# Designing a minibinder against phospholipase A2

The target is phospholipase A2 from Anatidae: MNSLLVLALLPADFPPGSSLAGGNLWDLQKMLTKVTGRNAILYYSFYGCYCGLGGRGRPKDATDRCCQLHDTCYDGLLRHGCDAKKQRYRYSWHGGSPTCHRDSWCAQLSCECDRSLGLCLRSSRRSYSKRYRLYPRYRCR

The starting minibinder is: DDEDEEFTPEEKRRMLREQIREILDLAREVLAAASSSSSSESSEDAREIFEQMRRFLRELLENFQ

The predicted pose of the binder on its target:
Amino acid sequence: MNSLLVLALLPADFPPGSSLAGGNLWDLQKMLTKVTGRNAILYYSFYGCYCGLGGRGRPKDATDRCCQLHDTCYDGLLRHGCDAKKQRYRYSWHGGSPTCHRDSWCAQLSCECDRSLGLCLRSSRRSYSKRYRLYPRYRCR
Amino acid sequence: DDEDEEFTPEEKRRMLREQIREILDLAREVLAAASSSSSSESSEDAREIFEQMRRFLRELLENFQ
């Protein structure tokens, strides 16, 4: 991989040696990949107007609507003091579907937001469009 | 019937390296498309997508500790 390309993409204020508490982004990426059978970064992290970080405008399709709903799910949790982006959770895998464990309300609900996204993306697979896979957000009206 | 596995620090580092590689592969794809178009719109598209990738990498790194 080209080192210059990595430097161009890194945040200018990247702190060396920082300790992460562990975050839901890792749990989300693993769960989405397992539920959809597709690498979540390659297929869903820059998709349309809502898949990835943040979002605005009218969702492009069913896949994008799944991500819009997930953004709304996280926002609802945040309004009630639950930062789902930082909440670790546990789940079991049964017959191709995740089952969230009982835990703190924040952990369980964060898991449910992510579970719903994965199932929604899987059910929307037929309408997935490559033209939206790497979509410039300024085009989201 | 599997339970969600806890990640060791070594596994997290490996996952981070893999995710960075995947994003760089996507960035190369964006550069190739912009190069073949040579329009000002395709250059603007590429810059926006790179900014989105930069923000995503920042979140990954902030979650890696």

All structures and binding effects described here are predicted by computation, and none has been measured.

1. Changing the binder's Glu3 to Asp and Asn63 to Ala gives a mutant that ranks worse than the starting design, our first baseline. Asn63, near the end of helix 2, lies against target Gly23 and Trp26 and makes a backbone hydrogen bond to the latter. Alanine gives these up and the binder shifts. Glu3 had only marginal contacts, so position 63 is the likelier cause.

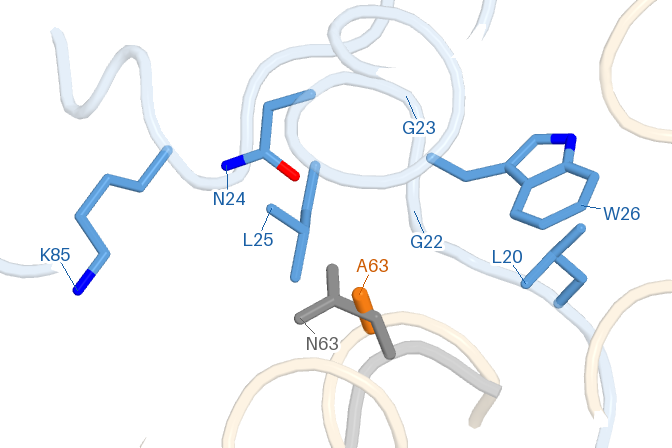
Asn63 to Ala near target Gly23 and Trp26, with the old side chain gray, the new one orange and target residues blue. The close-ups each come from a single predicted structure, whose polar contacts are dashed; a bond that most other predictions lack is treated as absent in the text.

2. Phe7 to Gln, Gln19 to Asp, Arg28 to Asn and Phe64 to Leu together rank far lower, with no reliable binding mode. In the baseline, Phe7 rests on target Lys30, Phe64 on Leu20 and Trp26, and Gln19 on Trp26 and Ile41. A carboxylate on that last, hydrophobic patch may be costly.

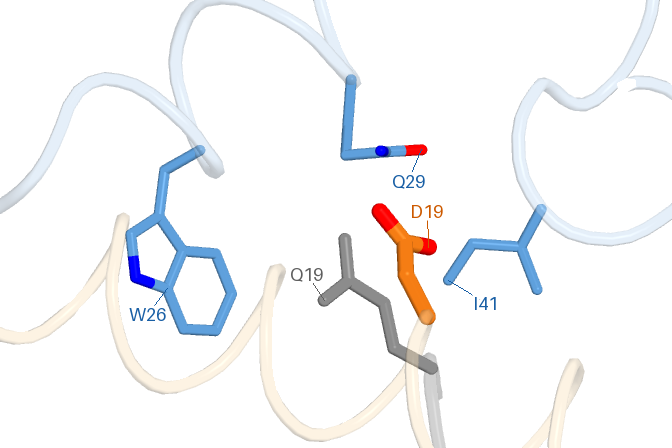
Gln19 to Asp, overlaid on the baseline pose, with target Trp26, Gln29 and Ile41.

3. Leu26 to Lys, Asp45 to Glu, Arg55 to Leu and Phe64 to Tyr are predicted to be very harmful as a set, and the binder finds no convincing placement. Leu26, in helix 1, normally nestles against target Leu42, Phe46 and Leu134, where a lysine's charge would probably be poorly accommodated.

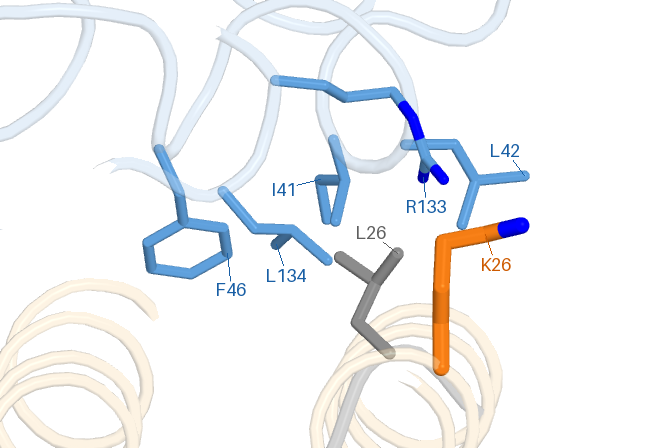
Leu26 to Lys, overlaid on the baseline pose, with target Leu42, Phe46 and Leu134.

4. The mutant with Glu44 to Lys, Asp45 to Gly, Gln52 to Tyr and Leu57 to Phe is greatly inferior by the score, and its position is uncertain. Glycine cannot make Asp45's salt bridge to target Arg139. The new rings may also crowd the places where Gln52 hydrogen-bonds to the target backbone and Leu57 meets target Leu9.

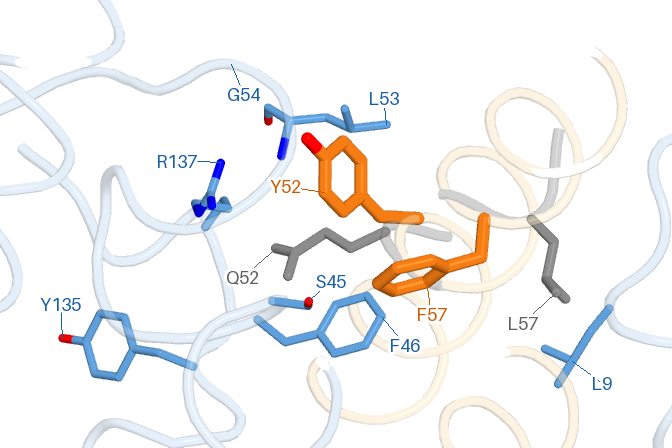
Gln52 to Tyr and Leu57 to Phe, overlaid on the baseline pose, with target Leu9, Tyr135 and Arg137.

5. With Met15 to Gln, Leu31 to Ile, Glu48 to Phe and Phe56 to Arg, the binder ranks much worse and has no dependable pose. I suspect position 56, although it is not tested alone. Its ring sits among target Leu25, Ile41, Ser45, Phe46 and Leu53, a largely nonpolar setting ill suited to arginine.

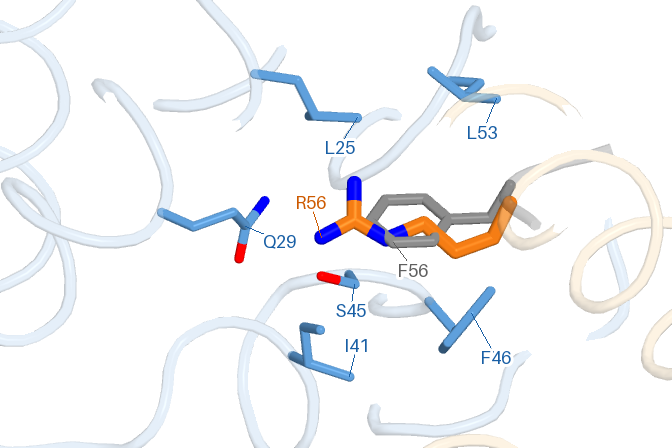
Phe56 to Arg, overlaid on the baseline pose, with target Leu25, Ile41, Phe46 and Leu53.

6. Glu44 to Arg with Gln52 to Arg ranks better, and this pair becomes the baseline. Position 44 leans on target Tyr138 as before. Gln52 bonded to the backbone of target Tyr135 and Arg137, whereas Arg52 reaches the backbone of Phe46, Gly48 and Cys51 while keeping Tyr135. A long hydrogen-bond donor tying into that loop plausibly outweighs repulsion from Arg137.

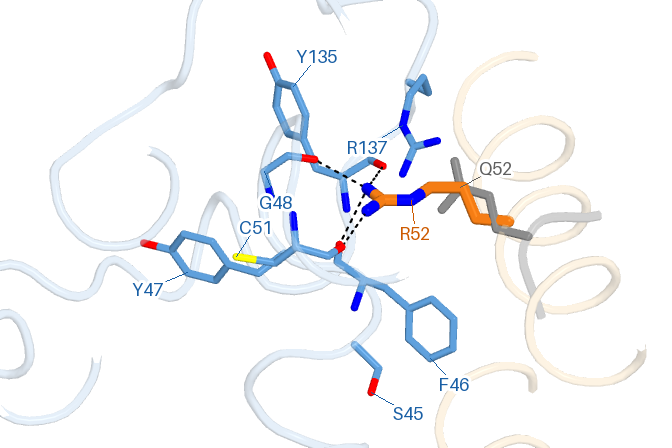
Gln52 to Arg with target Phe46, Gly48, Cys51, Tyr135 and Arg137.

7. Glu6 to Asp plus Arg55 to Lys leaves the ranking essentially unchanged. Asp6, in the binder's N-terminal loop, gains a salt bridge to target Arg88, and Lys55 avoids the close approach Arg55 makes to target Arg137. Both look favorable, yet no benefit emerges and neither is kept.

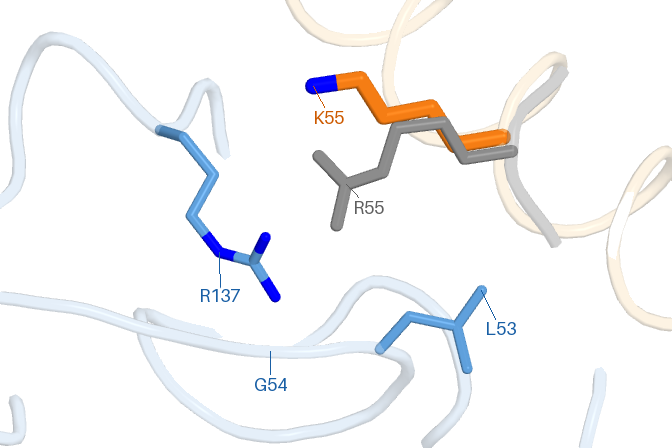
Arg55 to Lys with target Leu53 and Arg137.

8. Gln19 to Ser and Arg55 to Gln are predicted to be harmless together, and the baseline stands. Serine scarcely reaches target Trp26 and Ile41, while Gln55 removes a positive charge near target Arg137. Unless these effects cancel, position 19 tolerates a small neutral residue.

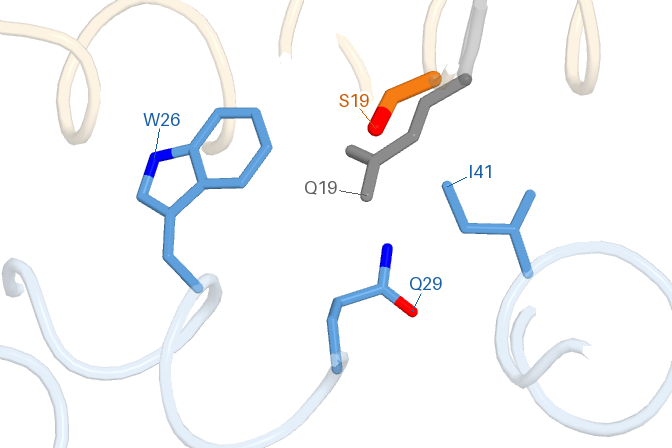
Gln19 to Ser with target Trp26 and Ile41.

9. A mutant carrying Glu3 to Lys and Asp45 to Gly is predicted to bind far more weakly. Position 3 is peripheral either way. Asp45, however, lies against target Pro136 and Tyr138, hydrogen-bonds to the tyrosine and pairs with Arg139. Glycine keeps almost none of this and may also loosen helix 2.

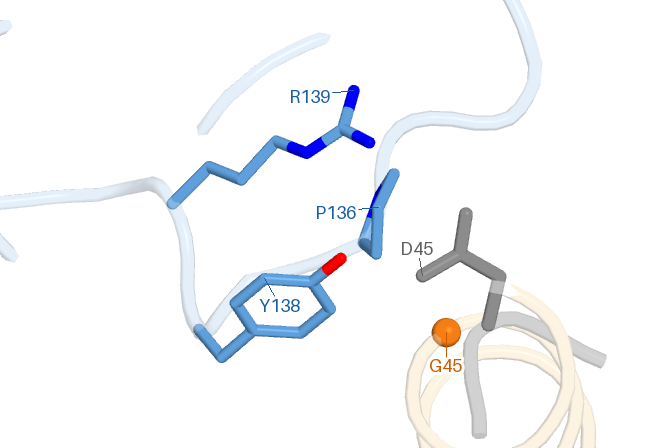
Asp45 to Gly with target Pro136, Tyr138 and Arg139.

10. Leu16 to Met with Arg52 to Gln ranks far lower, and no trustworthy complex is predicted. Leu16 contacts target Trp26, and removing Arg52 should forfeit its bonds to the target loop around Gly48. But the starting design docked with Gln52, so Met16, or glutamine combined with Arg44, may share the blame.

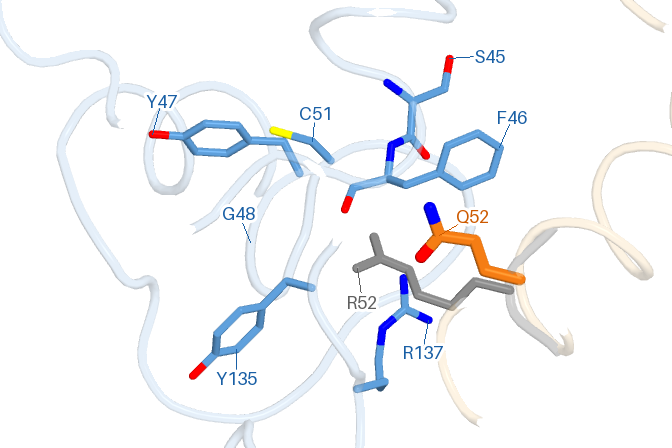
Arg52 to Gln, overlaid on the baseline pose, with target Phe46, Gly48, Cys51 and Tyr135.

11. Glu5 to Gly, Phe7 to Glu, Gln19 to Met and Glu48 to Asp together are superior by the score, and all four are carried forward. Glu5's salt bridge to target Lys30 disappears, but Glu7 pairs with both Lys30 and Arg88. Met19 offers a nonpolar chain to target Trp26 and Ile41 and also reaches Gln29. The shorter Asp48 adds hydrogen bonds to the backbone of target Arg137 and Tyr138. Their separate contributions are unknown.

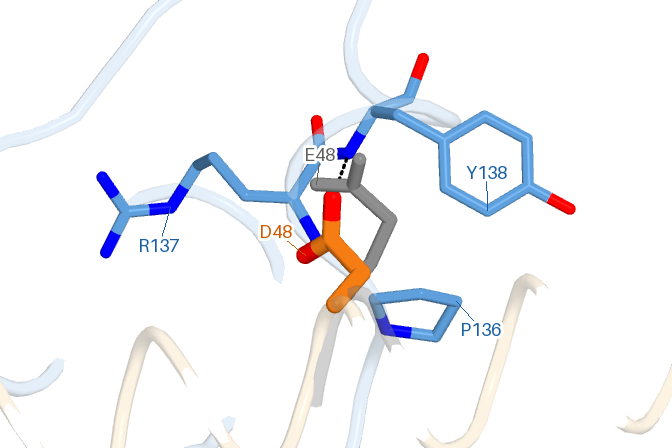
Glu48 to Asp with target Pro136, Arg137 and Tyr138.

12. Asp4 to Tyr and Glu6 to Asp rank level with the new baseline and are not adopted. Tyr4 trades a salt bridge with target Lys30, and an unfavorable approach to Asp27, for packing on Lys30 and hydrogen bonds to Lys34 and Tyr91. Asp6 touches target Arg90. The exchange appears about even.

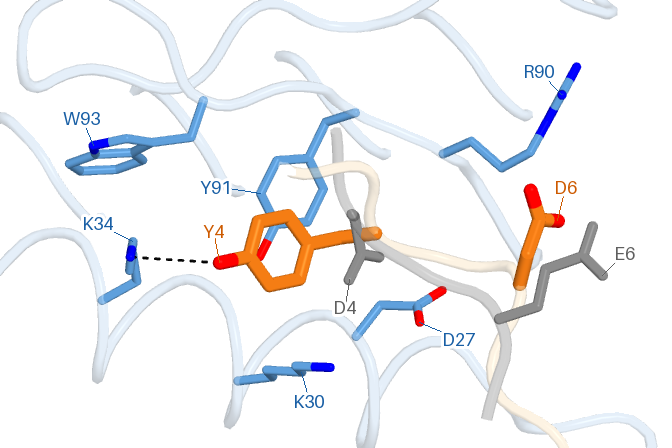
Asp4 to Tyr and Glu6 to Asp with target Asp27, Lys30, Lys34, Arg90 and Tyr91.

13. Combining Met19 to Ile, Asp45 to Ile, Arg54 to Met and Asn63 to Asp is predicted to be harmful, and the binder moves. Ile45 still packs but cannot bond to target Tyr138 or Arg139. Asn63 was bonding to the target backbone from Gly23 to Leu25, and aspartate, lacking the amide donor, keeps only the Leu25 bond. Positions 19 and 54 also lose target Gln29 and Leu9, respectively.

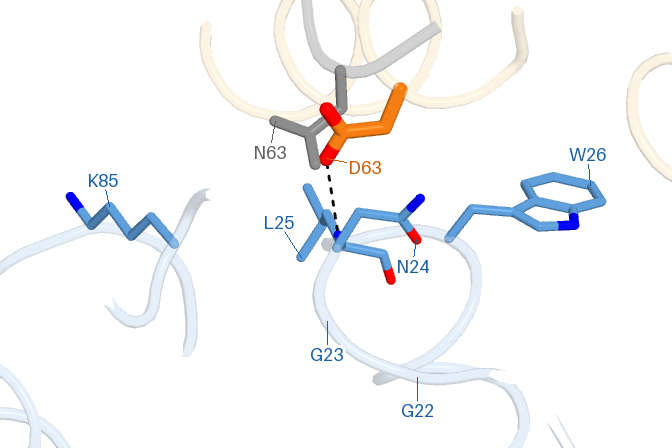
Asn63 to Asp with target Gly23, Asn24 and Leu25.

14. Asp1 to Leu with Phe64 to Ala ranks about the same, so the baseline is retained. Asp1 hardly engaged the target. Ala64 loses the contact with target Trp26, while binder Lys12 now touches that ring, and Met15, Leu16 and Met19 already cover it. Phe64 therefore seems dispensable here.

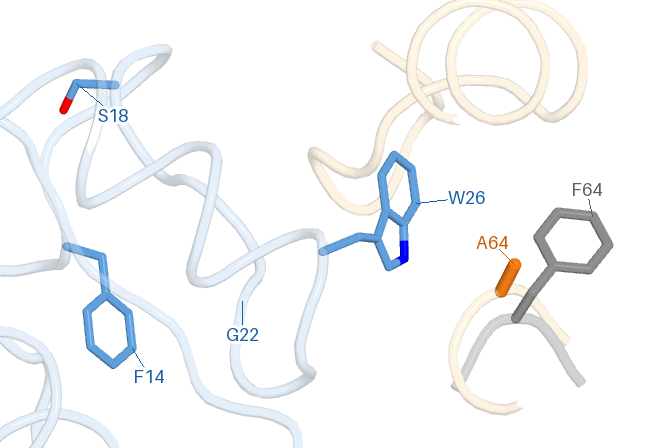
Phe64 to Ala with target Phe14 and Trp26.

15. Asp2 to Asn, Glu41 to Ala, Arg44 to His and Glu59 to Arg are predicted to be neutral overall and are left behind. Glu41's salt bridge to target Arg139 goes, and His44 keeps the Tyr138 contact. Asn2 bonds to the backbone of target Tyr91, and Arg59 extends beyond target Leu53 to Leu25 and Lys85, perhaps offsetting the loss.

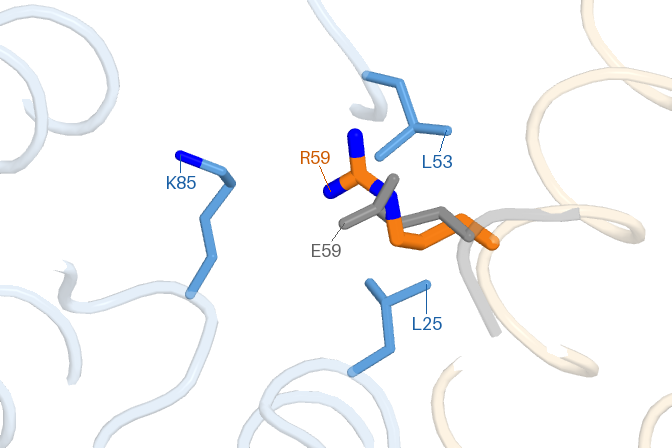
Glu59 to Arg with target Leu25, Leu53 and Lys85.

16. The pairing of Glu29 to Trp and Asp45 to Gln ranks worse. Trp29 still meets target Leu134 but gives up the salt bridge to Arg133. Gln45 holds on to target Pro136 and loses Tyr138 and Arg139. Removing acids from beside this arginine-rich stretch is the probable cost.

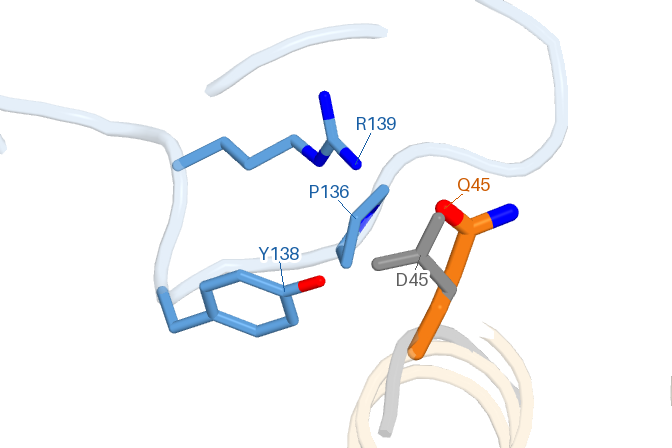
Asp45 to Gln with target Pro136, Tyr138 and Arg139.

17. Glu7 to Leu and Met53 to Glu make a mutant that ranks far worse, with no credible docking. Leucine cannot form salt bridges with target Lys30 and Arg88, though earlier baselines managed with phenylalanine there. That points toward Glu53, which would put a charge where methionine meets target Phe46.

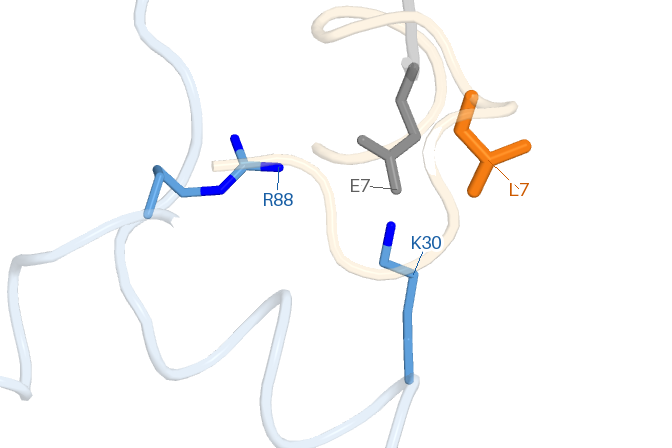
Glu7 to Leu, overlaid on the baseline pose, with target Lys30 and Arg88.

The best design is mutant 11, which ranks above the start and has a confidently predicted interface. It carries Glu5 to Gly, Phe7 to Glu, Gln19 to Met, Glu44 to Arg, Glu48 to Asp and Gln52 to Arg.

Its sequence is: DDEDGEETPEEKRRMLREMIREILDLAREVLAAASSSSSSESSRDARDIFERMRRFLRELLENFQ

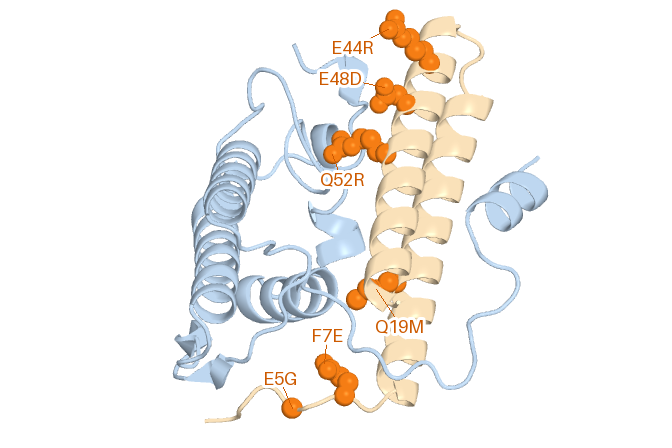
The final complex, with the target pale blue, the binder pale orange and side chains that differ from the start as orange spheres.

The predictions favor a hydrophobic center, with binder Leu26, Met53 and Phe56 gathered around target Phe46, and Met19 against target Trp26 and Ile41. Around it they favor well-placed hydrogen bonds to the target backbone: binder Arg52 to the Gly48 loop, Asp48 to Arg137 and Tyr138, and Asn63 to Gly23 through Leu25. Acidic residues suit the target's basic margins, with binder Glu7 facing Lys30 and Arg88, Glu29 facing Arg133, and Asp45 facing Arg139.

Binder positions 1, 6, 55 and 64 appear forgiving. Since every mutant combines changes, these assignments remain inferences. The changes to avoid are charges at binder positions 26, 53 and 56, and replacements for Asp45 or Asn63, all of which appear only in lower-ranking mutants.